# An antibody Fv against a Clostridium DUF3006 protein

The surface this antibody covers, on a DUF3006 domain-containing protein from Clostridium, is a helix bearing acidic and leucine side chains, a largely nonpolar loop leading into it, and parts of the neighboring strands.

Target sequence: MIILNEIVKHDIFGLGIITEVQDHRITVKFEDEIEIKIFLYPEAFEKYLIAANPEIESYVLDELRIKKEQMQLELEEKERESDELKEKIEKISNVKKKRVTKSRKK

Starting Fv: VH: EVQLVQSGRGLVRPGGSLRLSCAASGFTSNILYMSWVRQGPGMGLEWVSTIRLIGGRTYYVDSVKGRFTISRDNSKDTLFLHMTSLRAEDTAVYYCAKLPTGGRSDRDSDSWGQGTLVTVSS VL: DIVMTQSPSTLSASVGDRVTITCRASQSIYLFLAWYQQKPGKAPKLLMYKASSLHTGVPSRFSGSGSGTEFTLTISSLQTDDFATYYCQKDYFTNITFGPGTKVEIK

The two are predicted to dock like this:
Amino acid sequence: MIILNEIVKHDIFGLGIITEVQDHRITVKFEDEIEIKIFLYPEAFEKYLIAANPEIESYVLDELRIKKEQMQLELEEKERESDELKEKIEKISNVKKKRVTKSRKK
Amino acid sequence: EVQLVQSGRGLVRPGGSLRLSCAASGFTSNILYMSWVRQGPGMGLEWVSTIRLIGGRTYYVDSVKGRFTISRDNSKDTLFLHMTSLRAEDTAVYYCAKLPTGGRSDRDSDSWGQGTLVTVSS
Amino acid sequence: DIVMTQSPSTLSASVGDRVTITCRASQSIYLFLAWYQQKPGKAPKLLMYKASSLHTGVPSRFSGSGSGTEFTLTISSLQTDDFATYYCQKDYFTNITFGPGTKVEIK
Repeated sequence: MIILNEIVKHDIFGLGIITEVQDHRITVKFEDEIEIKIFLYPEAFEKYLIAANPEIESYVLDELRIKKEQMQLELEEKERESDELKEKIEKISNVKKKRVTKSRKK
Repeated sequence: EVQLVQSGRGLVRPGGSLRLSCAASGFTSNILYMSWVRQGPGMGLEWVSTIRLIGGRTYYVDSVKGRFTISRDNSKDTLFLHMTSLRAEDTAVYYCAKLPTGGRSDRDSDSWGQGTLVTVSS
Repeated sequence: DIVMTQSPSTLSASVGDRVTITCRASQSIYLFLAWYQQKPGKAPKLLMYKASSLHTGVPSRFSGSGSGTEFTLTISSLQTDDFATYYCQKDYFTNITFGPGTKVEIK
């Protein structure tokens, strides 16, 4: 919402205006392009888009930084969960080995 | 409360090369841009180059494109300006700077290094 | 690129005078203009950002106005500490452009 109608610049497509904003996507109409272009938000601002308005640039880059931090925390949590699952599988495998051994003694 | 301390060589012949460095302390996660600004003898301020810390995009004034490279050390809070093919008109005091972006109150401060005189002379 | 100009280039004034410095942009930069003060041998210091917002610690005798292509910096009652060179600076897109400067000298 705050970024709607803001001017952006793309290295290839030149100057454009943000015409739609969705949760994860923005639509940009560029001056020299017949087709509208759709970009991931805020990710596209890392390497492809720059906002003309410095307040908007700061806002978008803050959102990008926060999203990257959240993604890093989620990755670390998933790695921890994977390690815990590996430990559980290893324990179950050891129990199955003990049960097979007892069955043979009988 | 970013503090910028500059170092680098000051005297070089035309066509020579020089690397300026700028160590930042108190670097915060909300710094978005770092810049080099120069000032020739008796002249005004001239922006030279900017690096956008997220993504690493770099920008240059036309007169230095292809000759100067702005970069940062990934493992340290150090900004560099690598200058090649130096000309007499590049003689200036070079400042590294963190300049305000966007006018948000938490980003309305500036920080400047102390300046490094670069003299390009036969 | 957007060209920045300033007027006057040099201004002579006495303590207590009202001083006005003008900055013009070749294209609209909306409100995205900053003002800096620089004294000889020192790095510049931020005075104002977003055309009219005072930087922390800047005396209230400094004020700014304007939008689009024309901006002014006003010192309502000049003090001895205010004799310096003043630069406007475009903060619109990532390209930073400074005006040529206005030197305020003692009359």

Binder residues carry H: or L: for the heavy or light chain and are numbered sequentially along each; target residues have no prefix. Initially, the heavy chain covers the helix from Glu57 to Arg65, while the light chain meets Ile50 through Glu55 and the nearby strands.

Every structure and effect on binding described here comes from computation, not experiment. Each design is made from, and compared with, the best so far, called the working design.

## H:Arg107Tyr and L:Phe32Leu

What happens when a CDR-H3 arginine becomes tyrosine and a CDR-L1 phenylalanine becomes leucine? The pair is predicted to weaken binding and is dropped. Beforehand, H:Arg107 forms a salt bridge with Asp62, though near the like-charged Arg65, and L:Phe32 rests against Asn53, Pro54 and Glu55. The mutant cannot be placed reliably on the target, so its contacts offer no explanation.

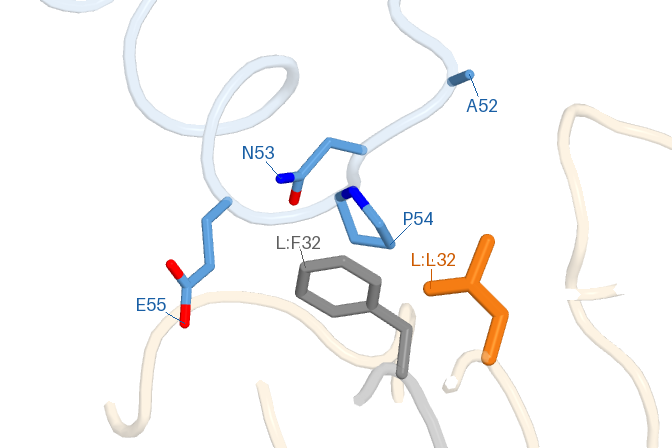
L:Phe32Leu, with the old side chain gray, the new one orange, and target residues Ala52 through Glu55 blue. Each close-up shows one of several predicted models, with close polar atoms joined by dashes; the text follows the consensus of the predictions, so the two can differ.

## H:Leu32Phe and H:Gly55Asn

How do larger residues fare in CDR-H1 and CDR-H2? Predicted affinity is higher, and this becomes the working design. H:Phe32 keeps the leucine's contacts with Ser58 and Leu61 and also reaches Asp62. Where glycine only grazes the target, H:Asn55 lies against Glu46 and hydrogen-bonds to its backbone. Broader coverage of the helix, the new polar contact, or both could account for the gain.

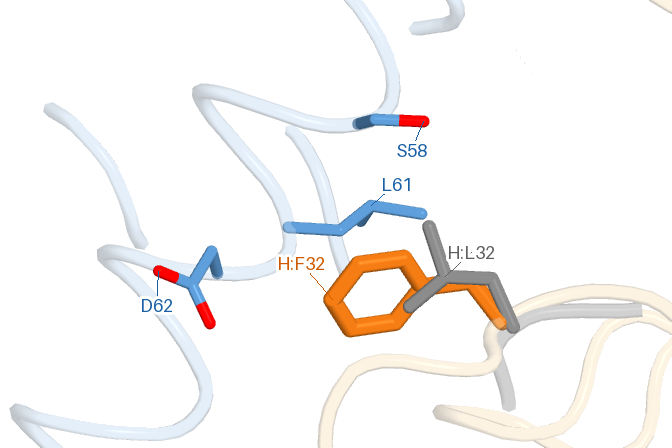
H:Leu32Phe beside target Ser58, Leu61 and Asp62.

## H:Gly103Tyr and H:Arg104Tyr

Do adjacent tyrosines in CDR-H3 make a difference? Predicted affinity is about the same, and neither is kept. Both original residues merely brush Glu55 in the working design. The tyrosines do likewise, with H:Tyr103 also skimming Ser58 and Tyr59. Aromatic rings generally contribute by burying surface, and these seem to bury little.

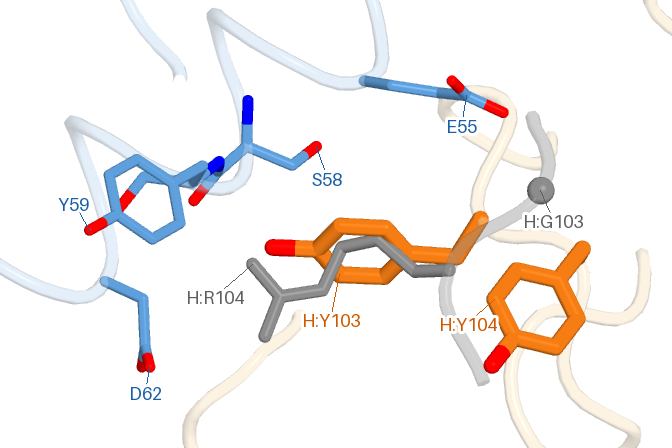
H:Gly103Tyr and H:Arg104Tyr with target Glu55, Ser58, Tyr59 and Asp62.

## H:Arg52Gln and L:Phe93Trp

What follows from a neutral amide in CDR-H2 and a bigger ring in CDR-L3? The combination is computed to be unfavorable, so the working design stands. H:Arg52 normally pairs with Glu57 and hydrogen-bonds to the backbone of Phe45 and Glu46, while L:Phe93 nestles between the strands and the Ile50 to Ala52 loop.

The mutant binds in a different modelled pose, with H:Gln52 bonding to the Ile12 backbone and L:Trp93 against Phe13 and Gly14. Either lost charge or added bulk might upset the original arrangement.

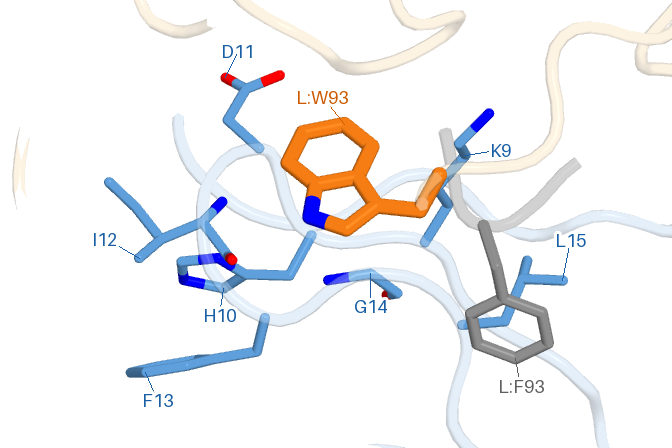
L:Phe93Trp near target Lys9 through Leu15, with the old binder laid onto the new pose.

## H:Ser29Thr and H:Phe32Leu

Suppose CDR-H1 takes a threonine and returns to its original leucine: which way does binding move? Predicted affinity is lower, and both mutations are discarded. H:Ser29 touches and hydrogen-bonds to Arg65, whereas threonine makes no lasting contact. Leucine retains Ser58 and Leu61 but gives up Asp62, and H:Thr101 loses its hydrogen bond to Ser58. Both mutations plausibly loosen the hold on the helix.

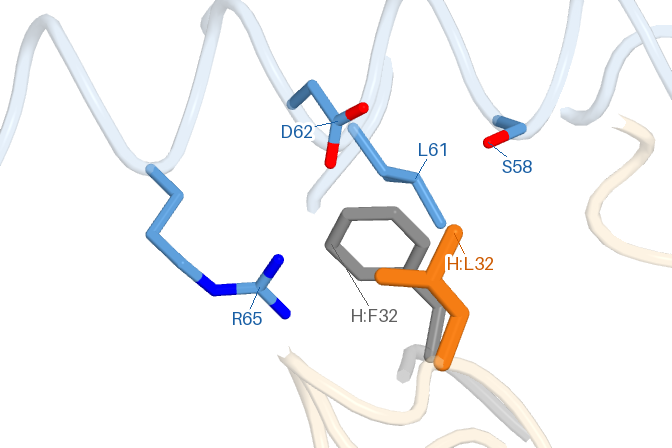
H:Phe32Leu with target Ser58, Leu61, Asp62 and Arg65.

## H:Phe32Asp and L:Phe93Leu

What if one phenylalanine becomes an acid and another a leucine? Computed binding hardly changes, and the working design stays. H:Asp32 keeps contact with Leu61 and trades Ser58 and Asp62 for a salt bridge to Arg65. L:Leu93 preserves the contact and backbone hydrogen bond with Ala52 but leaves the rest of the ring's patch uncovered. Elsewhere, H:Arg107 gains a salt bridge to Asp62. New charge pairs may offset lost nonpolar contact, so neither mutation need be neutral alone.

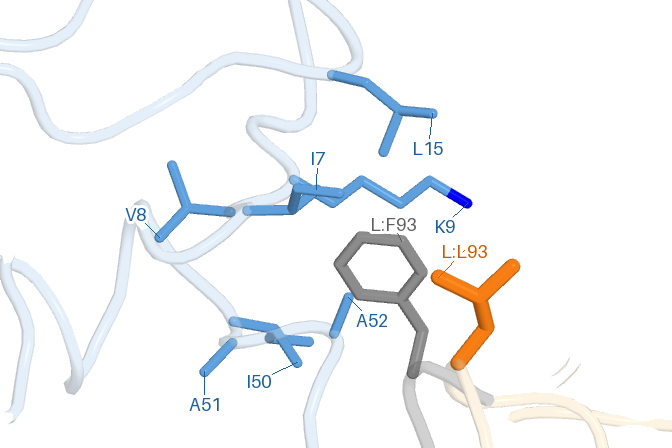
L:Phe93Leu among target Ile7 through Lys9, Leu15 and Ile50 through Ala52.

## H:Arg52Asn and H:Ile54Tyr

How does CDR-H2 respond to a short amide and a tyrosine? These mutations are predicted to weaken binding and are not carried forward. The arginine's link to Glu57 disappears, as does the isoleucine's nonpolar contact with Leu61 and Leu64. The Fv adopts another pose, with H:Asn52 bonding to the Ile12 backbone and H:Tyr54 against Ile12 and Phe13. Asparagine lacks arginine's reach and charge, a possible cause that cannot be separated from the tyrosine's effect.

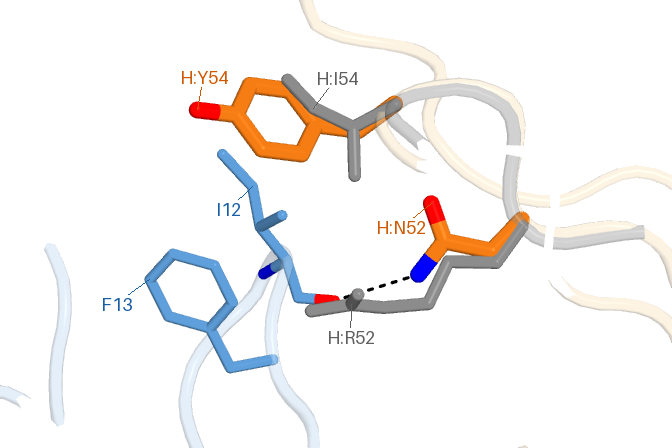
H:Arg52Asn and H:Ile54Tyr near target Ile12 and Phe13, with the old binder overlaid on the new pose.

## H:Phe32Tyr and H:Asp106Gly

What comes of adding a hydroxyl in CDR-H1 and removing an acid from CDR-H3? The pair is predicted to strengthen binding, and both enter the working design. H:Tyr32 covers Ser58, Leu61 and Asp62 as phenylalanine does, but adds hydrogen bonds to the backbone of Leu61 and Asp62 and to the side chains of Asp62 and Arg65. The H:Gly102 backbone also gains a bond to Ser58.

A ring with a polar tip seems well matched to this partly charged helix. Position H:106 makes no stable contact either way, but removing an acid near an acidic target, or freeing the loop, could also contribute.

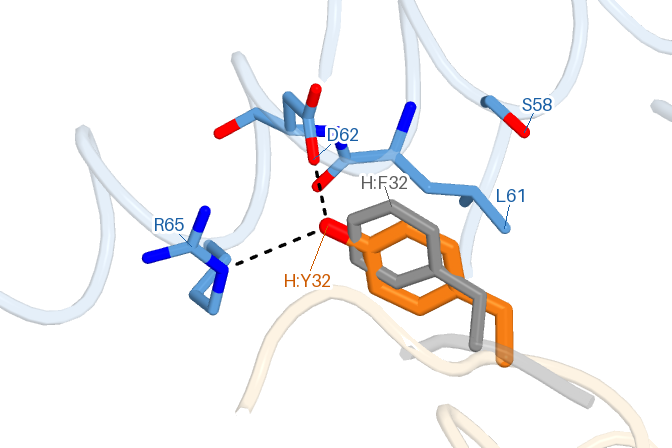
H:Phe32Tyr beside target Ser58, Leu61, Asp62 and Arg65.

## H:Tyr32Trp and H:Thr101Phe

Does more aromatic bulk in the heavy chain help or hurt? Here it is computed to be unfavorable, and it is not retained. H:Trp32 spreads along the helix to Arg65 but, of the tyrosine's hydrogen bonds, keeps only that to the Asp62 side chain. H:Phe101 meets Pro54 and bonds to Ser58 through its backbone, while the threonine's backbone bond to Glu55 is lost. The extra surface may not repay the missing polar contacts.

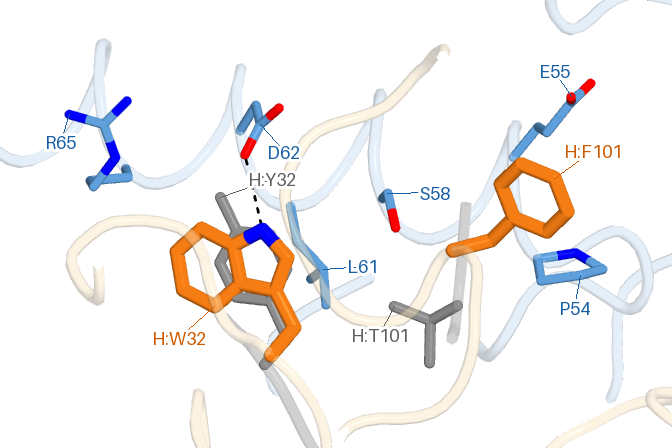
H:Tyr32Trp and H:Thr101Phe with target Pro54, Glu55, Ser58, Leu61, Asp62 and Arg65.

## H:Gly102Ile and L:Lys50Ala

And if a CDR-H3 glycine grows while a CDR-L2 lysine shrinks? Predicted affinity is lower, leaving the working design in place. H:Ile102 keeps the backbone bond to Ser58, adds another to the Tyr59 backbone and touches Glu55. Alanine, however, loses the lysine's salt bridge to Glu55, and the bond from H:Tyr32 to the Leu61 backbone also goes. The lost charge pair may matter, as may the glycine's flexibility.

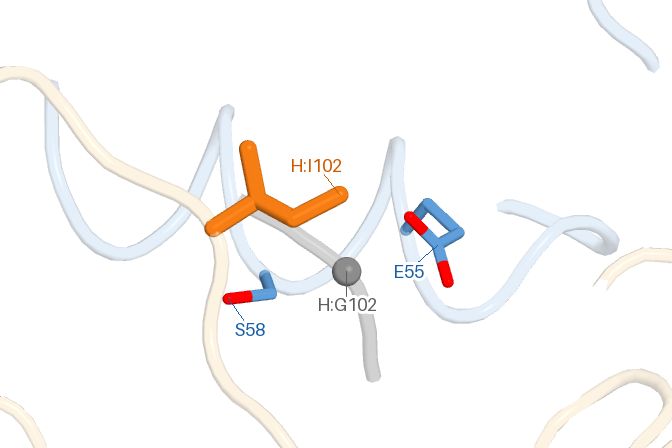
H:Gly102Ile near target Glu55 and Ser58, with the old binder superimposed on the new pose.

## H:Tyr59Trp and H:Arg104Lys

What about exchanging one aromatic for another and one base for another? Predicted binding is essentially unchanged, so neither is adopted. H:Trp59 settles against Ile50, which the tyrosine scarcely reaches, and neither residue at H:104 engages the target consistently here. A closer contact does not necessarily bring a computed gain.

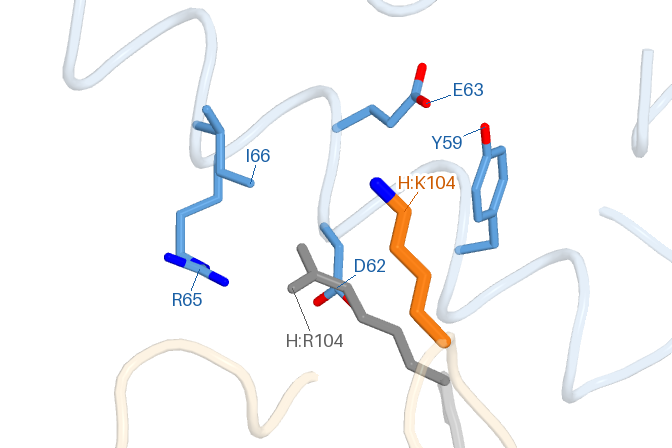
H:Arg104Lys with target Tyr59, Asp62, Glu63, Arg65 and Ile66.

## H:Tyr32Leu and H:Arg104Pro

Where does leucine in CDR-H1 lead when paired with proline in CDR-H3? Predicted affinity is far lower, and the design is set aside. H:Leu32 still touches Ser58 and Leu61, but loses Asp62 and all the tyrosine's hydrogen bonds. Position H:104 has no persistent contact before or after. The visible losses are at H:32, although proline restricts the backbone and could impose its own cost.

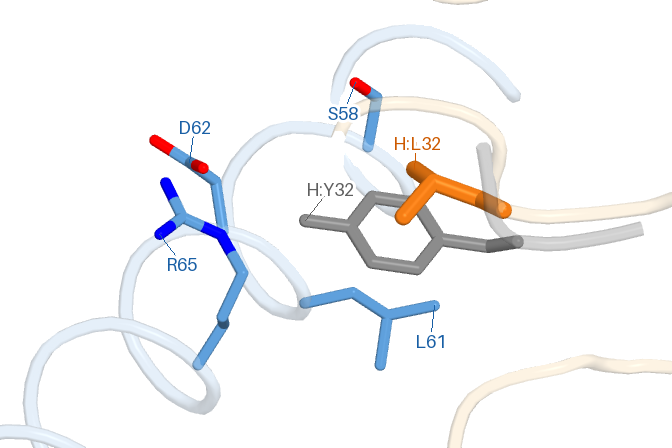
H:Tyr32Leu beside target Ser58, Leu61, Asp62 and Arg65.

## H:Tyr32His and H:Arg52Lys

How do histidine and lysine compare with tyrosine and arginine? Together they are computed to be strongly unfavorable, and neither is kept. The pose changes: H:His32 leaves the helix for Ile12, while H:Lys52 pairs with Glu33 instead of Glu57 and bonds to the backbone of Phe13 and Glu31. Lysine keeps the charge but lacks arginine's broad array of hydrogen-bond donors, and histidine is shorter than tyrosine. Either difference could matter.

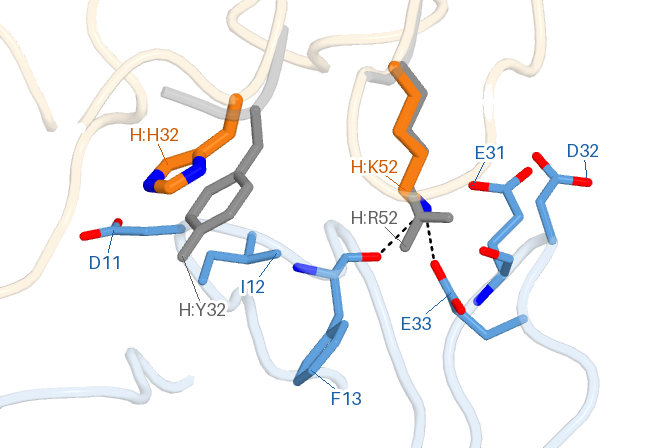
H:Arg52Lys and H:Tyr32His near target Asp11 through Phe13 and Glu31 through Glu33, with the old binder laid onto the new pose.

## L:Phe32Leu and L:Asn95Pro

What does the CDR-L1 leucine do alongside a proline in CDR-L3? This pairing is computed to be favorable and becomes the working design. L:Leu32 sits against Ala52 and Asn53, where phenylalanine meets Asn53 and Pro54. Neither residue at L:95 holds a target contact, though proline may shape the loop. Meanwhile, H:Arg104 gains contact with Tyr59 and a salt bridge to Glu63, and L:Thr94 leaves Ile50.

The same leucine accompanies lower predicted affinity in the first design, a reminder that a pair's outcome cannot be assigned to one member.

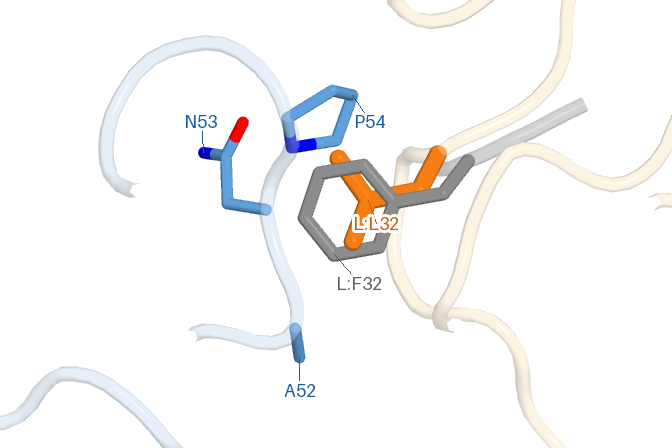
L:Phe32Leu with target Ala52, Asn53 and Pro54.

## H:Asp110Glu and L:Tyr30Phe

Does it matter if a CDR-H3 acid lengthens and a CDR-L1 ring loses its hydroxyl? Predicted affinity stays about level, and the working design is retained. Neither acid settles on the target, and either ring at L:30 leans on Ile7, suggesting that the hydroxyl is dispensable. H:Arg104 loses Tyr59 and Glu63 without evident cost, so those contacts may be worth little.

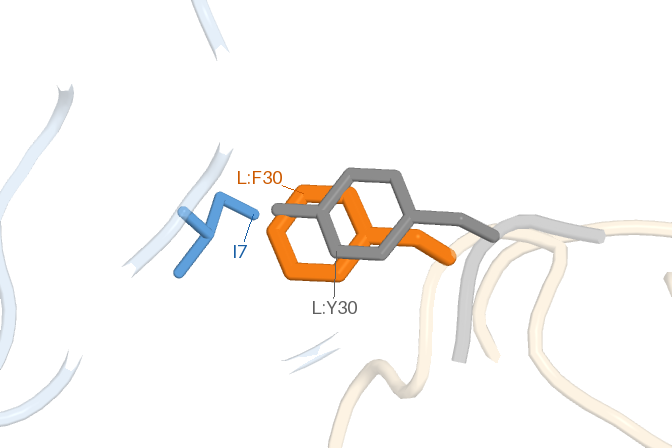
L:Tyr30Phe beside target Ile7.

## H:Leu99Phe and H:Asp110Glu

What if the same glutamate comes with a phenylalanine in CDR-H3? The computed effect is roughly neutral, and the pair is left behind. Neither position makes sustained contact with the target, before or after, which may explain the indifference. A new hydrogen bond from the H:Arg104 backbone to Asp62 brings no clear advantage.

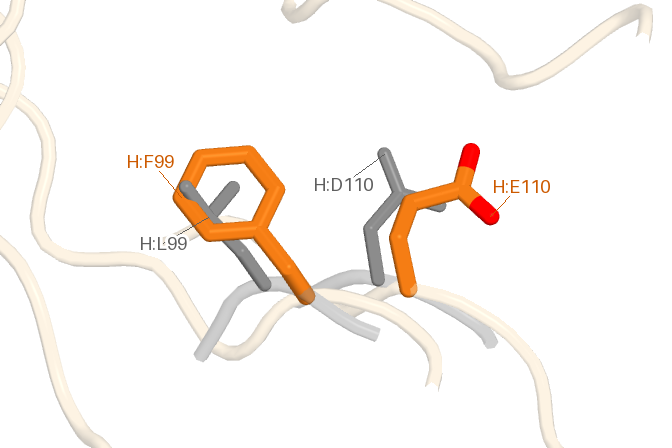
H:Leu99Phe and H:Asp110Glu, with no target residue near enough to draw.

## H:Leu99Phe and L:Tyr30Phe

How do these two phenylalanines behave together? Predicted binding again holds steady, and the working design is unchanged. H:Phe99 stays off the target, and L:Phe30 preserves the Ile7 contact. Nearby interactions reshuffle, with H:Asn30 bonding to Arg65 and H:Thr101 taking over contact with Ser58 from H:Tyr32, apparently to no net effect.

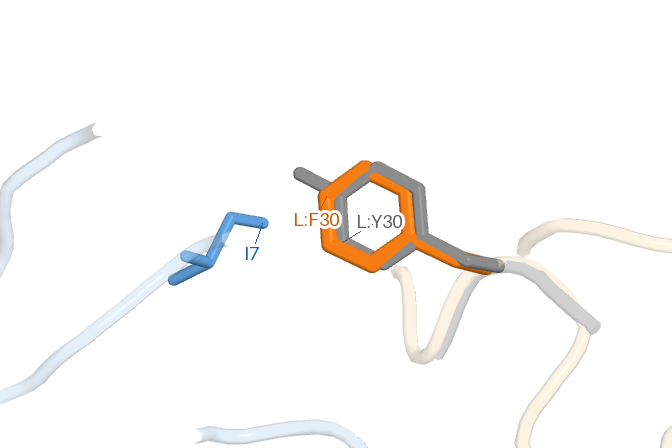
L:Tyr30Phe and target Ile7.

## H:Arg57Lys and L:Leu32Phe

What results from a lysine in CDR-H2 and a return to phenylalanine in CDR-L1? The mutations are predicted to weaken binding greatly and are discarded. H:Arg57 forms a salt bridge with Asp11, whereas lysine pairs with Asp32 in a shifted pose. L:Phe32 meets Lys9 and Ala52 rather than Ala52 and Asn53, and L:Asp91 loses Pro54. Earlier working designs accommodate this phenylalanine, which casts suspicion on the lysine, but they lack L:Pro95, so the comparison is imperfect.

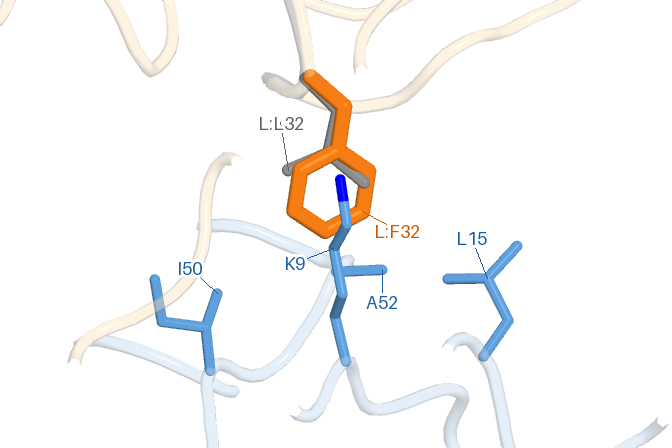
L:Leu32Phe near target Lys9, Leu15, Ile50 and Ala52, with the old binder overlaid on the new pose.

## The resulting Fv and what this target wants

The best design overall carries H:Leu32Tyr, H:Gly55Asn, H:Asp106Gly, L:Phe32Leu and L:Asn95Pro. Its predicted affinity is far higher than the starting design's, and its interface is modelled with confidence.

Final Fv: VH: EVQLVQSGRGLVRPGGSLRLSCAASGFTSNIYYMSWVRQGPGMGLEWVSTIRLINGRTYYVDSVKGRFTISRDNSKDTLFLHMTSLRAEDTAVYYCAKLPTGGRSGRDSDSWGQGTLVTVSS VL: DIVMTQSPSTLSASVGDRVTITCRASQSIYLLLAWYQQKPGKAPKLLMYKASSLHTGVPSRFSGSGSGTEFTLTISSLQTDDFATYYCQKDYFTPITFGPGTKVEIK

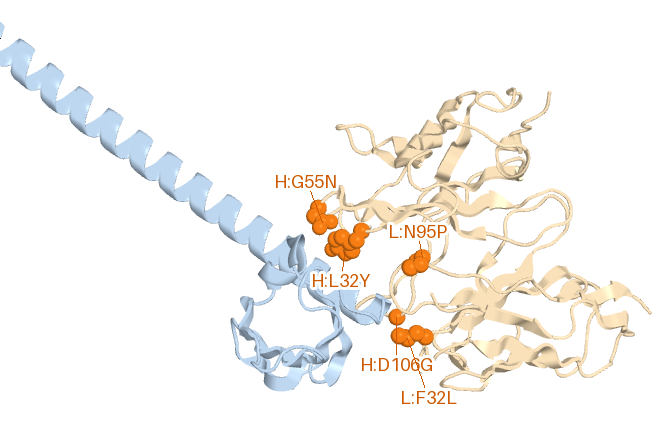
The whole final complex, with the target pale blue, the binder pale orange and side chains that differ from the start as orange spheres.

Because the mutations come in pairs, preferences at single positions remain inferences. Along the helix, the predictions favor tyrosine at H:32, whose ring covers Ser58 and Leu61 while its polar tip reaches Asp62 and Arg65. Beside it, nonpolar H:Ile54 meets Leu61 and Leu64, and H:Tyr33 and H:Asn55 supply hydrogen bonds to Glu57 and the Glu46 backbone.

They also favor positive partners for the target's acids: H:Arg52 for Glu57, H:Arg57 for Asp11 and L:Lys50 for Glu55. Over the loop and strands, the favored arrangement has phenylalanine at L:93, a ring at L:30, and leucine at L:32 together with proline at L:95.

The predictions argue against replacing H:Arg52 or H:Arg57, even with lysine, since every design doing so changes pose and has lower predicted affinity. They likewise discourage giving up the hydrogen bonds of H:Tyr32 or the charge of L:Lys50, and they show no reward for adding bulk to CDR-H3.